# Nanobody variants against a putative monodehydroascorbate reductase

The binder covers a patch of the target, a putative monodehydroascorbate reductase (NADH), where an aromatic loop runs into a largely nonpolar helical stretch, with acidic residues to one side. All structures and effects on binding described here are computed predictions, and none is measured.

Target sequence: MEGQEYLKKSKVIKIDSKKSWEHYISYATNQSYPVVVHFSAFWCVPSIQMNPFFQELASNYQDVLFLTLDVDEVKEIASKMEIKAIPTFLFLNGGTLVDKIVGANPDEIRKRVDHFIQSTPS

Starting nanobody (VHH): EVQLVESGGGLVQPGRSLTLSCAASGFTLIGLQVGWYRQAPGKQRELVAAIQDSRIEYADSVKGRFTISRDNAKNSIYLQMNSLRPEDTALYYCAALDKDDSDVYWGQGTQVTVSS

A model of the two together, with the target as the first chain:
Amino acid sequence: MEGQEYLKKSKVIKIDSKKSWEHYISYATNQSYPVVVHFSAFWCVPSIQMNPFFQELASNYQDVLFLTLDVDEVKEIASKMEIKAIPTFLFLNGGTLVDKIVGANPDEIRKRVDHFIQSTPS
Amino acid sequence: EVQLVESGGGLVQPGRSLTLSCAASGFTLIGLQVGWYRQAPGKQRELVAAIQDSRIEYADSVKGRFTISRDNAKNSIYLQMNSLRPEDTALYYCAALDKDDSDVYWGQGTQVTVSS
């Protein structure tokens, strides 16, 4: 049976477990796929207010994998990635951290996504 | 018309207790992320305590001293503040967030002042 699971490039994917994180990061690493990760928490109002903006980005940049996670649901990942403030946005290329934005800054994030796409060779 | 109204703030001596209340009108708190946030002069607004379904989170600075609770029948949330310290002095806001729409409703705030 062909795979029933596929990557949802036009939508933000919620990471709710270490296993799910490893799956998507491994996939992106193997394909050298650009990834933007939103580190959020249910109690963080600025983070939650960024959700519609992040979904808009995912819809507009279909060549980029957009992930979101709650740092309290997946504490090991937040610790490993050294997340010290919420919201934080990480930019990964082939599994390697290439940029980090701390804070709810839509204009800055959009600008860096544009830059990220232009600087990411195939 | 949607409103969140805080009450219960005041001036208290260190070591005393206060209970804050937040009542919602014009919408239901059921299913929403709700919590208490505070802002001291010259500082950013910060989490105090938040509740979503069965999940409760507290700021490290208030763990063991503050307790958030929710009464769905009264469409209200509460903050029990024990062992108050001068550092707890701030304007306390309640907020409700709709996880689906990312709408945020804020109250006007209630002042808590802890001073000798």

Numbering is sequential along each chain rather than by an antibody scheme. At the start, the binder's CDR1 and CDR2 meet target F42, with CDR2 also reaching W43 and the acidic group of D70, D72 and E73. CDR3 lies along target V45, I48, Q49 and P52, while the framework meets W43 and V45.

## Trial 1: R55→N

Binder R55, in CDR2, rests against target F42 and forms salt bridges with D70 and E73. Swapped into the starting design, R55→N impairs predicted binding. The variant cannot be placed reliably, so its contacts are unknown. Losing the positive charge that faces the acidic patch is a plausible cause.

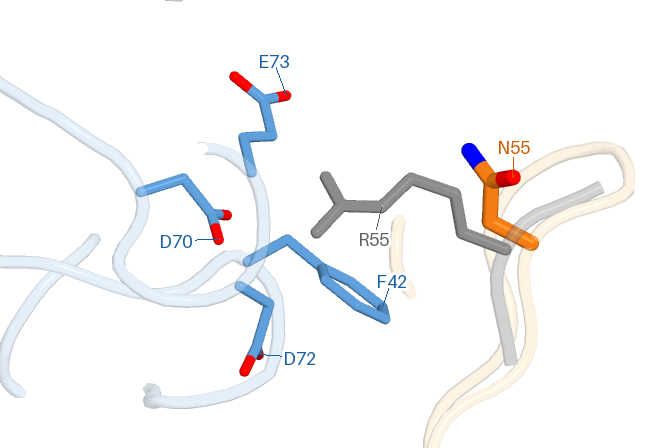
R55→N overlaid on the earlier pose near target F42, D70, D72 and E73, with the old side chain gray, the new one orange and target residues blue. Dashes in these pictures mark polar contacts in a single prediction; the description keeps to bonds found in a majority of the models.

## Trial 2: R55→F/E57→W/S102→K

Besides R55, this trial replaces binder E57, which contacts target F42 and W43 near the like-charged D72, and binder S102, which hydrogen-bonds to the target's I48 backbone and touches P52. Due to these mutations, the modelled interaction is undermined. No dependable pose emerges, and the lost salt bridges cannot be separated from the added bulk as causes.

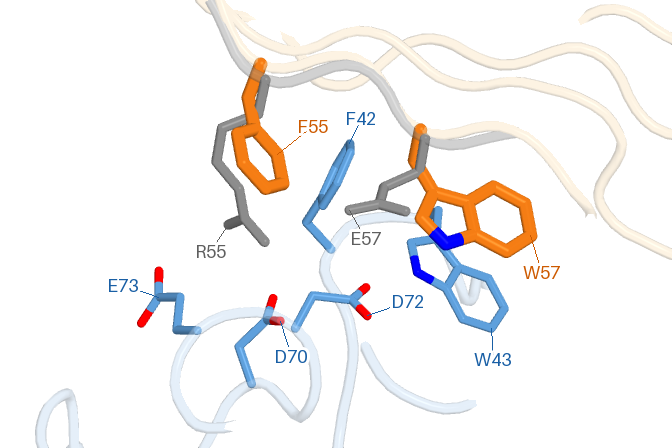
R55→F/E57→W overlaid on the earlier pose, with target F42, W43, D70, D72 and E73.

## Trial 3: Q33→L/R55→D/S102→N

Binder Q33, in CDR1, leans on target F42 and changes here along with the salt-bridging R55 and hydrogen-bonding S102. The resulting binder is a weaker predicted hit than the best design so far. Its placement is uncertain, but having both D55 and E57 of the binder face an acidic patch may cause repulsion.

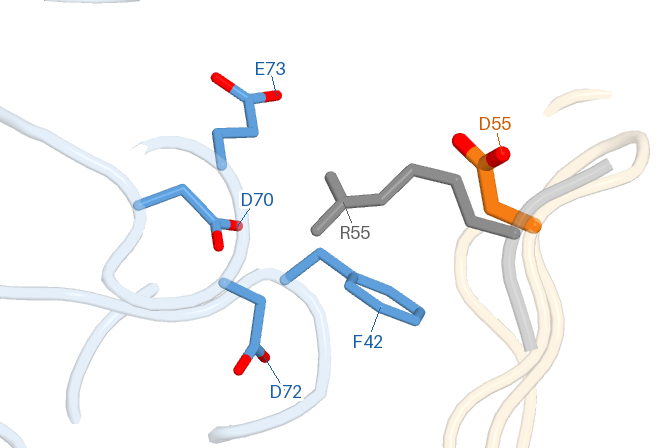
R55→D overlaid on the earlier pose, with target F42, D70, D72 and E73.

## Trial 4: I51→F

Binder I51, in CDR2, only grazes target F42. Owing to I51→F, the complex is predicted to weaken. There is no trustworthy pose, and the marginal original contact does not explain the result.

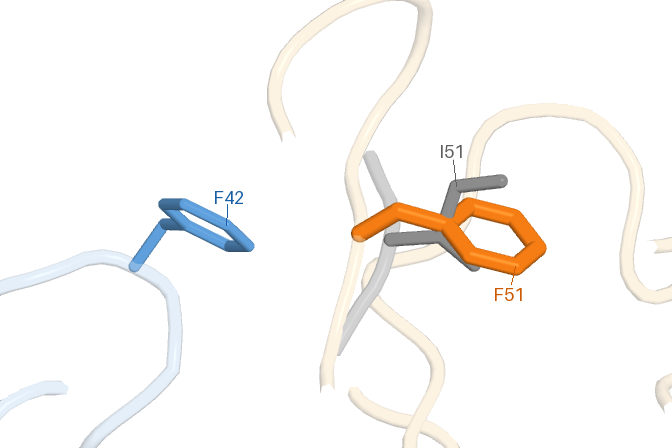
I51→F beside target F42.

## Trial 5: R55→Y

Tyrosine replaces the binder arginine that lies on target F42 and pairs with D70 and E73. If R55→Y is made, binding is expected to be poorer. The new contacts cannot be assigned, but an aromatic ring apparently does not make up for the missing positive charge.

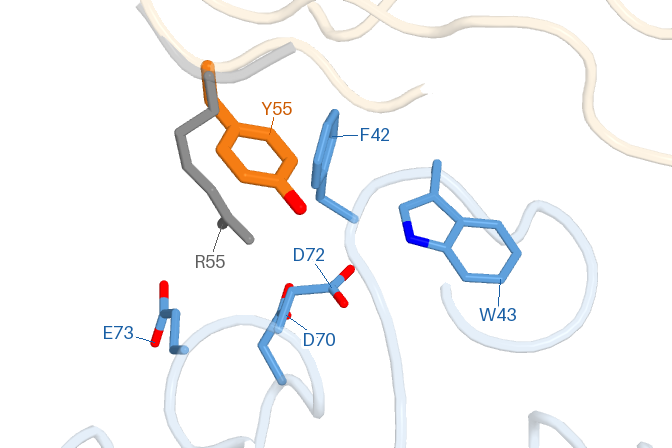
R55→Y overlaid on the earlier pose, with target F42, W43, D70, D72 and E73.

## Trial 6: S102→G

Binder S102, in CDR3, hydrogen-bonds to the backbone of target I48 and sits against P52. The computed verdict on S102→G is greatly improved binding, and the mutation is carried forward.

Glycine only brushes target I48, Q49 and P52, but binder K99 gains a backbone hydrogen bond to target N51. Binder A50 loses its contact with target W43, and binder R55 its salt bridge to E73. Glycine's small size and backbone freedom probably let CDR3 settle better against the helix, outweighing those losses.

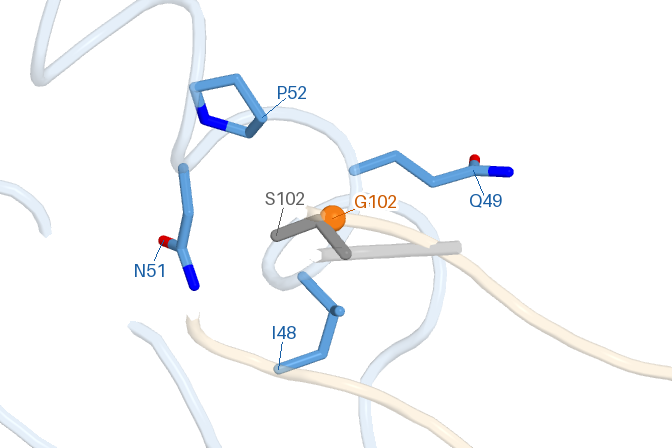
S102→G with target I48, Q49, N51 and P52.

## Trial 7: K99→T

Binder K99, in CDR3, now makes a backbone hydrogen bond to target N51. Introduced into the best design so far, K99→T impairs predicted binding. Threonine keeps that bond and adds contact with target I48, so the contacts do not account for the decline.

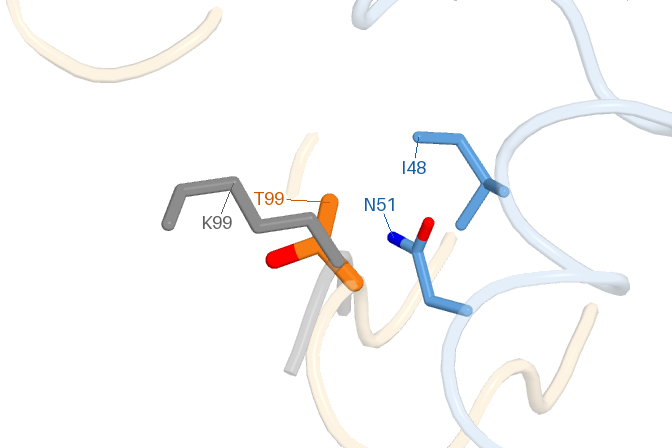
K99→T with target I48 and N51.

## Trial 8: Q33→S

Binder Q33 lies against target F42. Due to Q33→S, the modelled interaction is reinforced, and this mutation joins S102→G in the best design so far. Serine still touches F42 and also hydrogen-bonds to its backbone, while binder L97 gains contact with target W43. The shorter side chain likely puts a hydroxyl at the right distance and lets the aromatic loop sit closer.

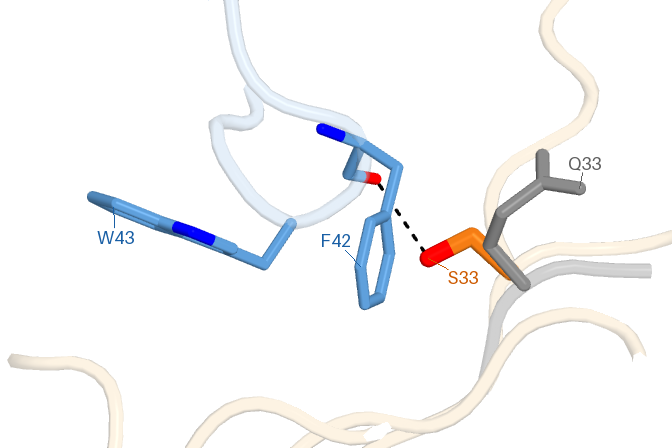
Q33→S with target F42 and W43.

## Trial 9: R55→L/D101→S/G102→Y

Binder R55 contacts target F42 and pairs with D70. In CDR3, D101 skims target P52, and G102 skims I48, Q49 and P52. With all three replaced, the binder is a far weaker predicted hit than the best design so far.

L55 keeps target F42 without the salt bridge, S101 makes no consistent contact, and Y102 lies on target N51 and P52. Binder A50 regains target W43, but binder E57 and L97 lose target D72 and W43 respectively, and the hydrogen bond to N51 disappears. Tyrosine may displace CDR3, though no mutation is isolated here.

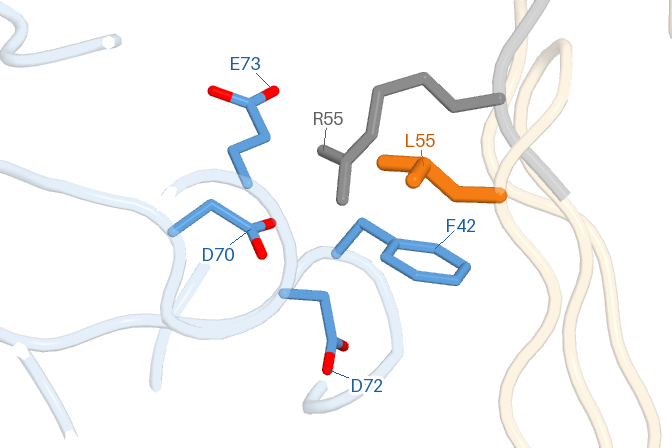
R55→L with target F42, D70, D72 and E73.

## Trial 10: A50→P

Binder A50, in CDR2, touches target F42. Owing to A50→P, the modelled complex weakens. Proline reaches both F42 and W43, so lost contact is not the explanation. It may instead strain the binder's strand, since it restricts the backbone and lacks an amide hydrogen.

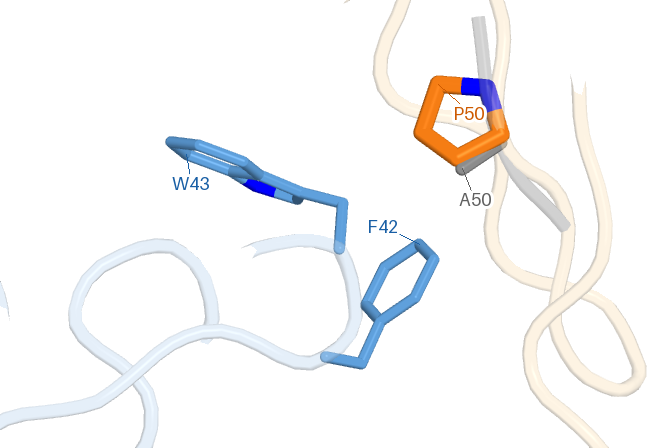
A50→P with target F42 and W43.

## Trial 11: S33→W/I51→T/K99→L

Binder S33 touches target F42 and bonds to its backbone, I51 grazes the same residue, and K99 has its backbone bond to target N51. If these mutations are made, binding is expected to be much poorer. No reliable pose results. Tryptophan could crowd the aromatic loop where serine fits, but the other mutations may contribute too.

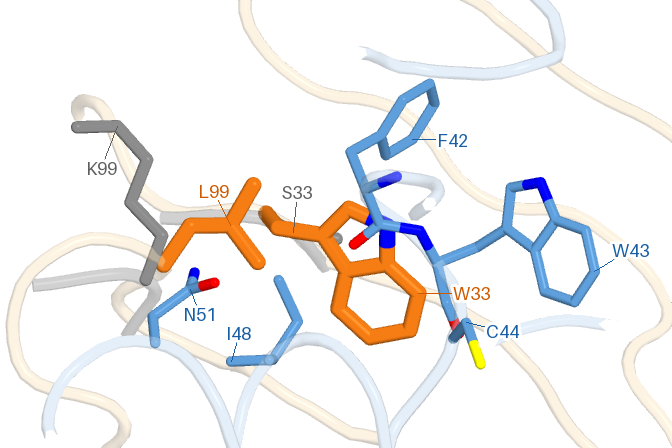
S33→W/K99→L overlaid on the earlier pose, with target F42, W43, C44, I48 and N51.

## Trial 12: E57→V

Binder E57 contacts target F42, W43 and D72, putting two negative charges close together. The computed verdict on E57→V is roughly steady binding, and the mutation is not kept. Valine retains F42 and W43 but no longer meets D72. Relief from repulsion may be offset by the lost contact.

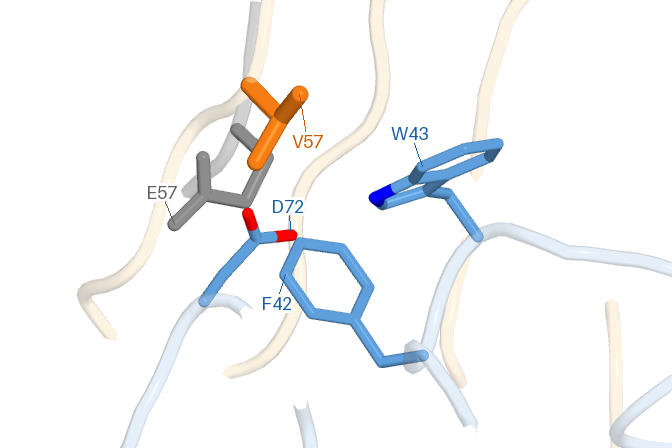
E57→V with target F42, W43 and D72.

## Trial 13: G102→L

Binder G102 makes only glancing contact with target I48, Q49 and P52. Swapped into the best design so far, G102→L severely impairs predicted binding. Leucine rests on P52, while binder E57 loses target D72 and binder L97 loses target W43. These distant losses suggest that bulk here shifts the whole binder.

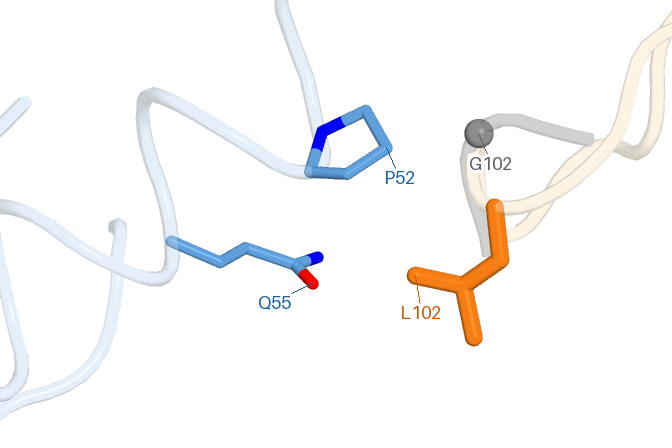
G102→L with target P52 and Q55, the old binder overlaid on the new pose.

## Trial 14: R55→D/E57→K/D101→T

Binder R55 pairs with target D70, E57 sits beside target D72, and D101 brushes target P52. Due to the three mutations, the predicted interaction is reinforced, and all are carried forward.

Binder K57 forms a salt bridge with target D72 while still contacting F42 and W43. D55 keeps target F42 but loses the bridge to D70, and T101 merely brushes target P52. Binder A50 moves from target F42 to W43. Turning repulsion into attraction at D72 plausibly compensates for losing the arginine, although no variant tests the lysine alone.

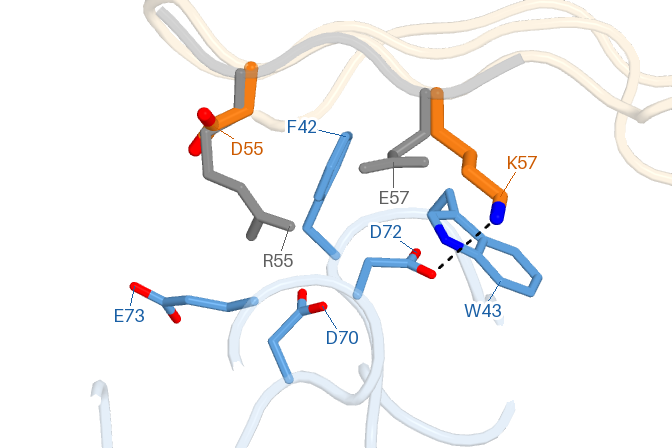
R55→D/E57→K with target F42, W43, D70, D72 and E73.

## Trial 15: K99→R/T101→V/G102→K

Binder K99 makes the backbone bond to target N51, while binder T101 and G102 lightly touch the helix around P52. The mutated binder is a much weaker predicted hit than the best design so far. R99 loses the bond and only grazes target I48, V101 has no lasting contact, and K102 lies against target P52. Crowding at binder position 102 would fit trial 13, but all three mutations may matter.

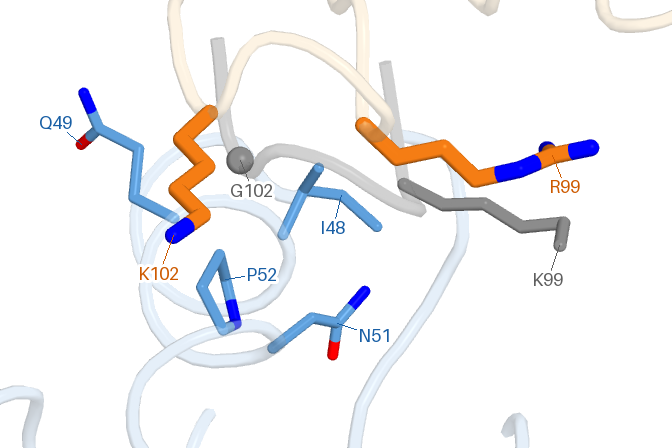
K99→R/G102→K with target I48, Q49, N51 and P52.

## Trial 16: L97→F

Binder L97, in CDR3, nestles among target W43, V45 and I48. Owing to L97→F, the complex is predicted to weaken sharply. The variant has no well-defined placement. Phenylalanine is also hydrophobic, so its larger, flatter shape is the likely problem.

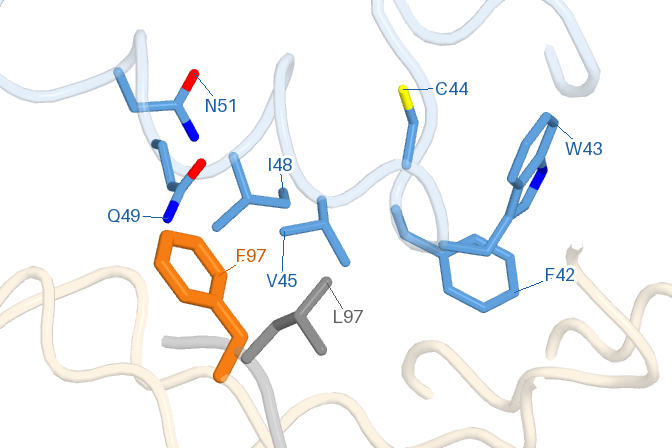
L97→F overlaid on the earlier pose, with target residues including F42, W43, V45 and I48.

## Trial 17: L97→H

Histidine replaces the same binder leucine between target W43, V45 and I48. If L97→H is made, binding is expected to be far poorer. Histidine keeps I48 and hydrogen-bonds to the target's F42 backbone, but gives up W43 and V45. Binder S33 loses both its bond and its contact with F42. The polar ring seems to compete with serine while covering the nonpolar surface less well.

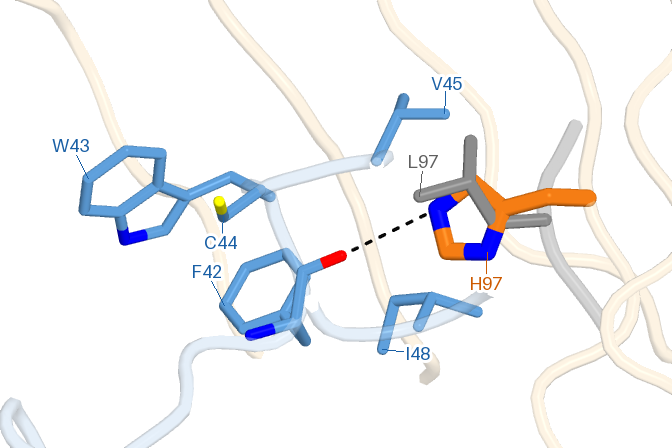
L97→H with target F42, W43, C44, V45 and I48.

## Q33→S/R55→D/E57→K/D101→T/S102→G

The best design overall comes from trial 14. It is predicted to bind far better than the start, and its interface is modelled with confidence.

Final sequence: EVQLVESGGGLVQPGRSLTLSCAASGFTLIGLSVGWYRQAPGKQRELVAAIQDSDIKYADSVKGRFTISRDNAKNSIYLQMNSLRPEDTALYYCAALDKDTGDVYWGQGTQVTVSS

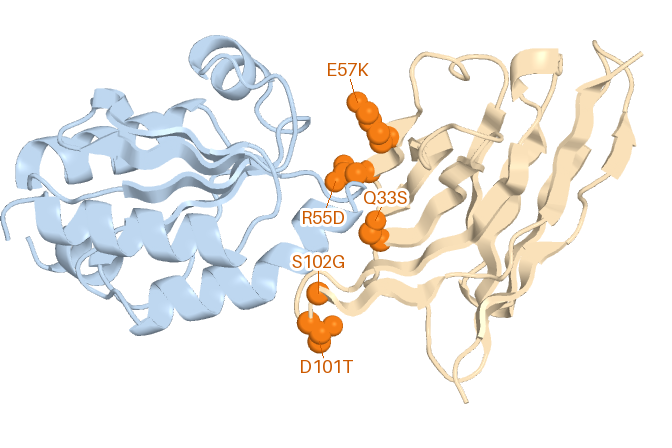
The final complex, with the target pale blue, the binder pale orange and side chains that differ from the start as orange spheres.

## What this target wants from a binder

The predictions favor a close fit around target F42, W43 and V45. That means a small hydrogen-bonding serine at binder position 33, alanine at 50 and an aliphatic leucine at 97. Binder Y37, L47, Q52, V104 and W106 also carry this surface, with Y37 bonding to the target's W43 backbone, though none of them is varied.

Along the helix, they favor glycine at binder position 102 and lysine at 99, with its backbone bond to target N51. Facing the acidic patch, they favor a positive charge in CDR2, either R55 reaching target D70 or, in the best combination, K57 reaching target D72.

They disfavor leaving both binder positions 55 and 57 without a positive charge, as well as bulk at 102, aromatic rings at 97, phenylalanine at 51, proline at 50 and threonine at 99.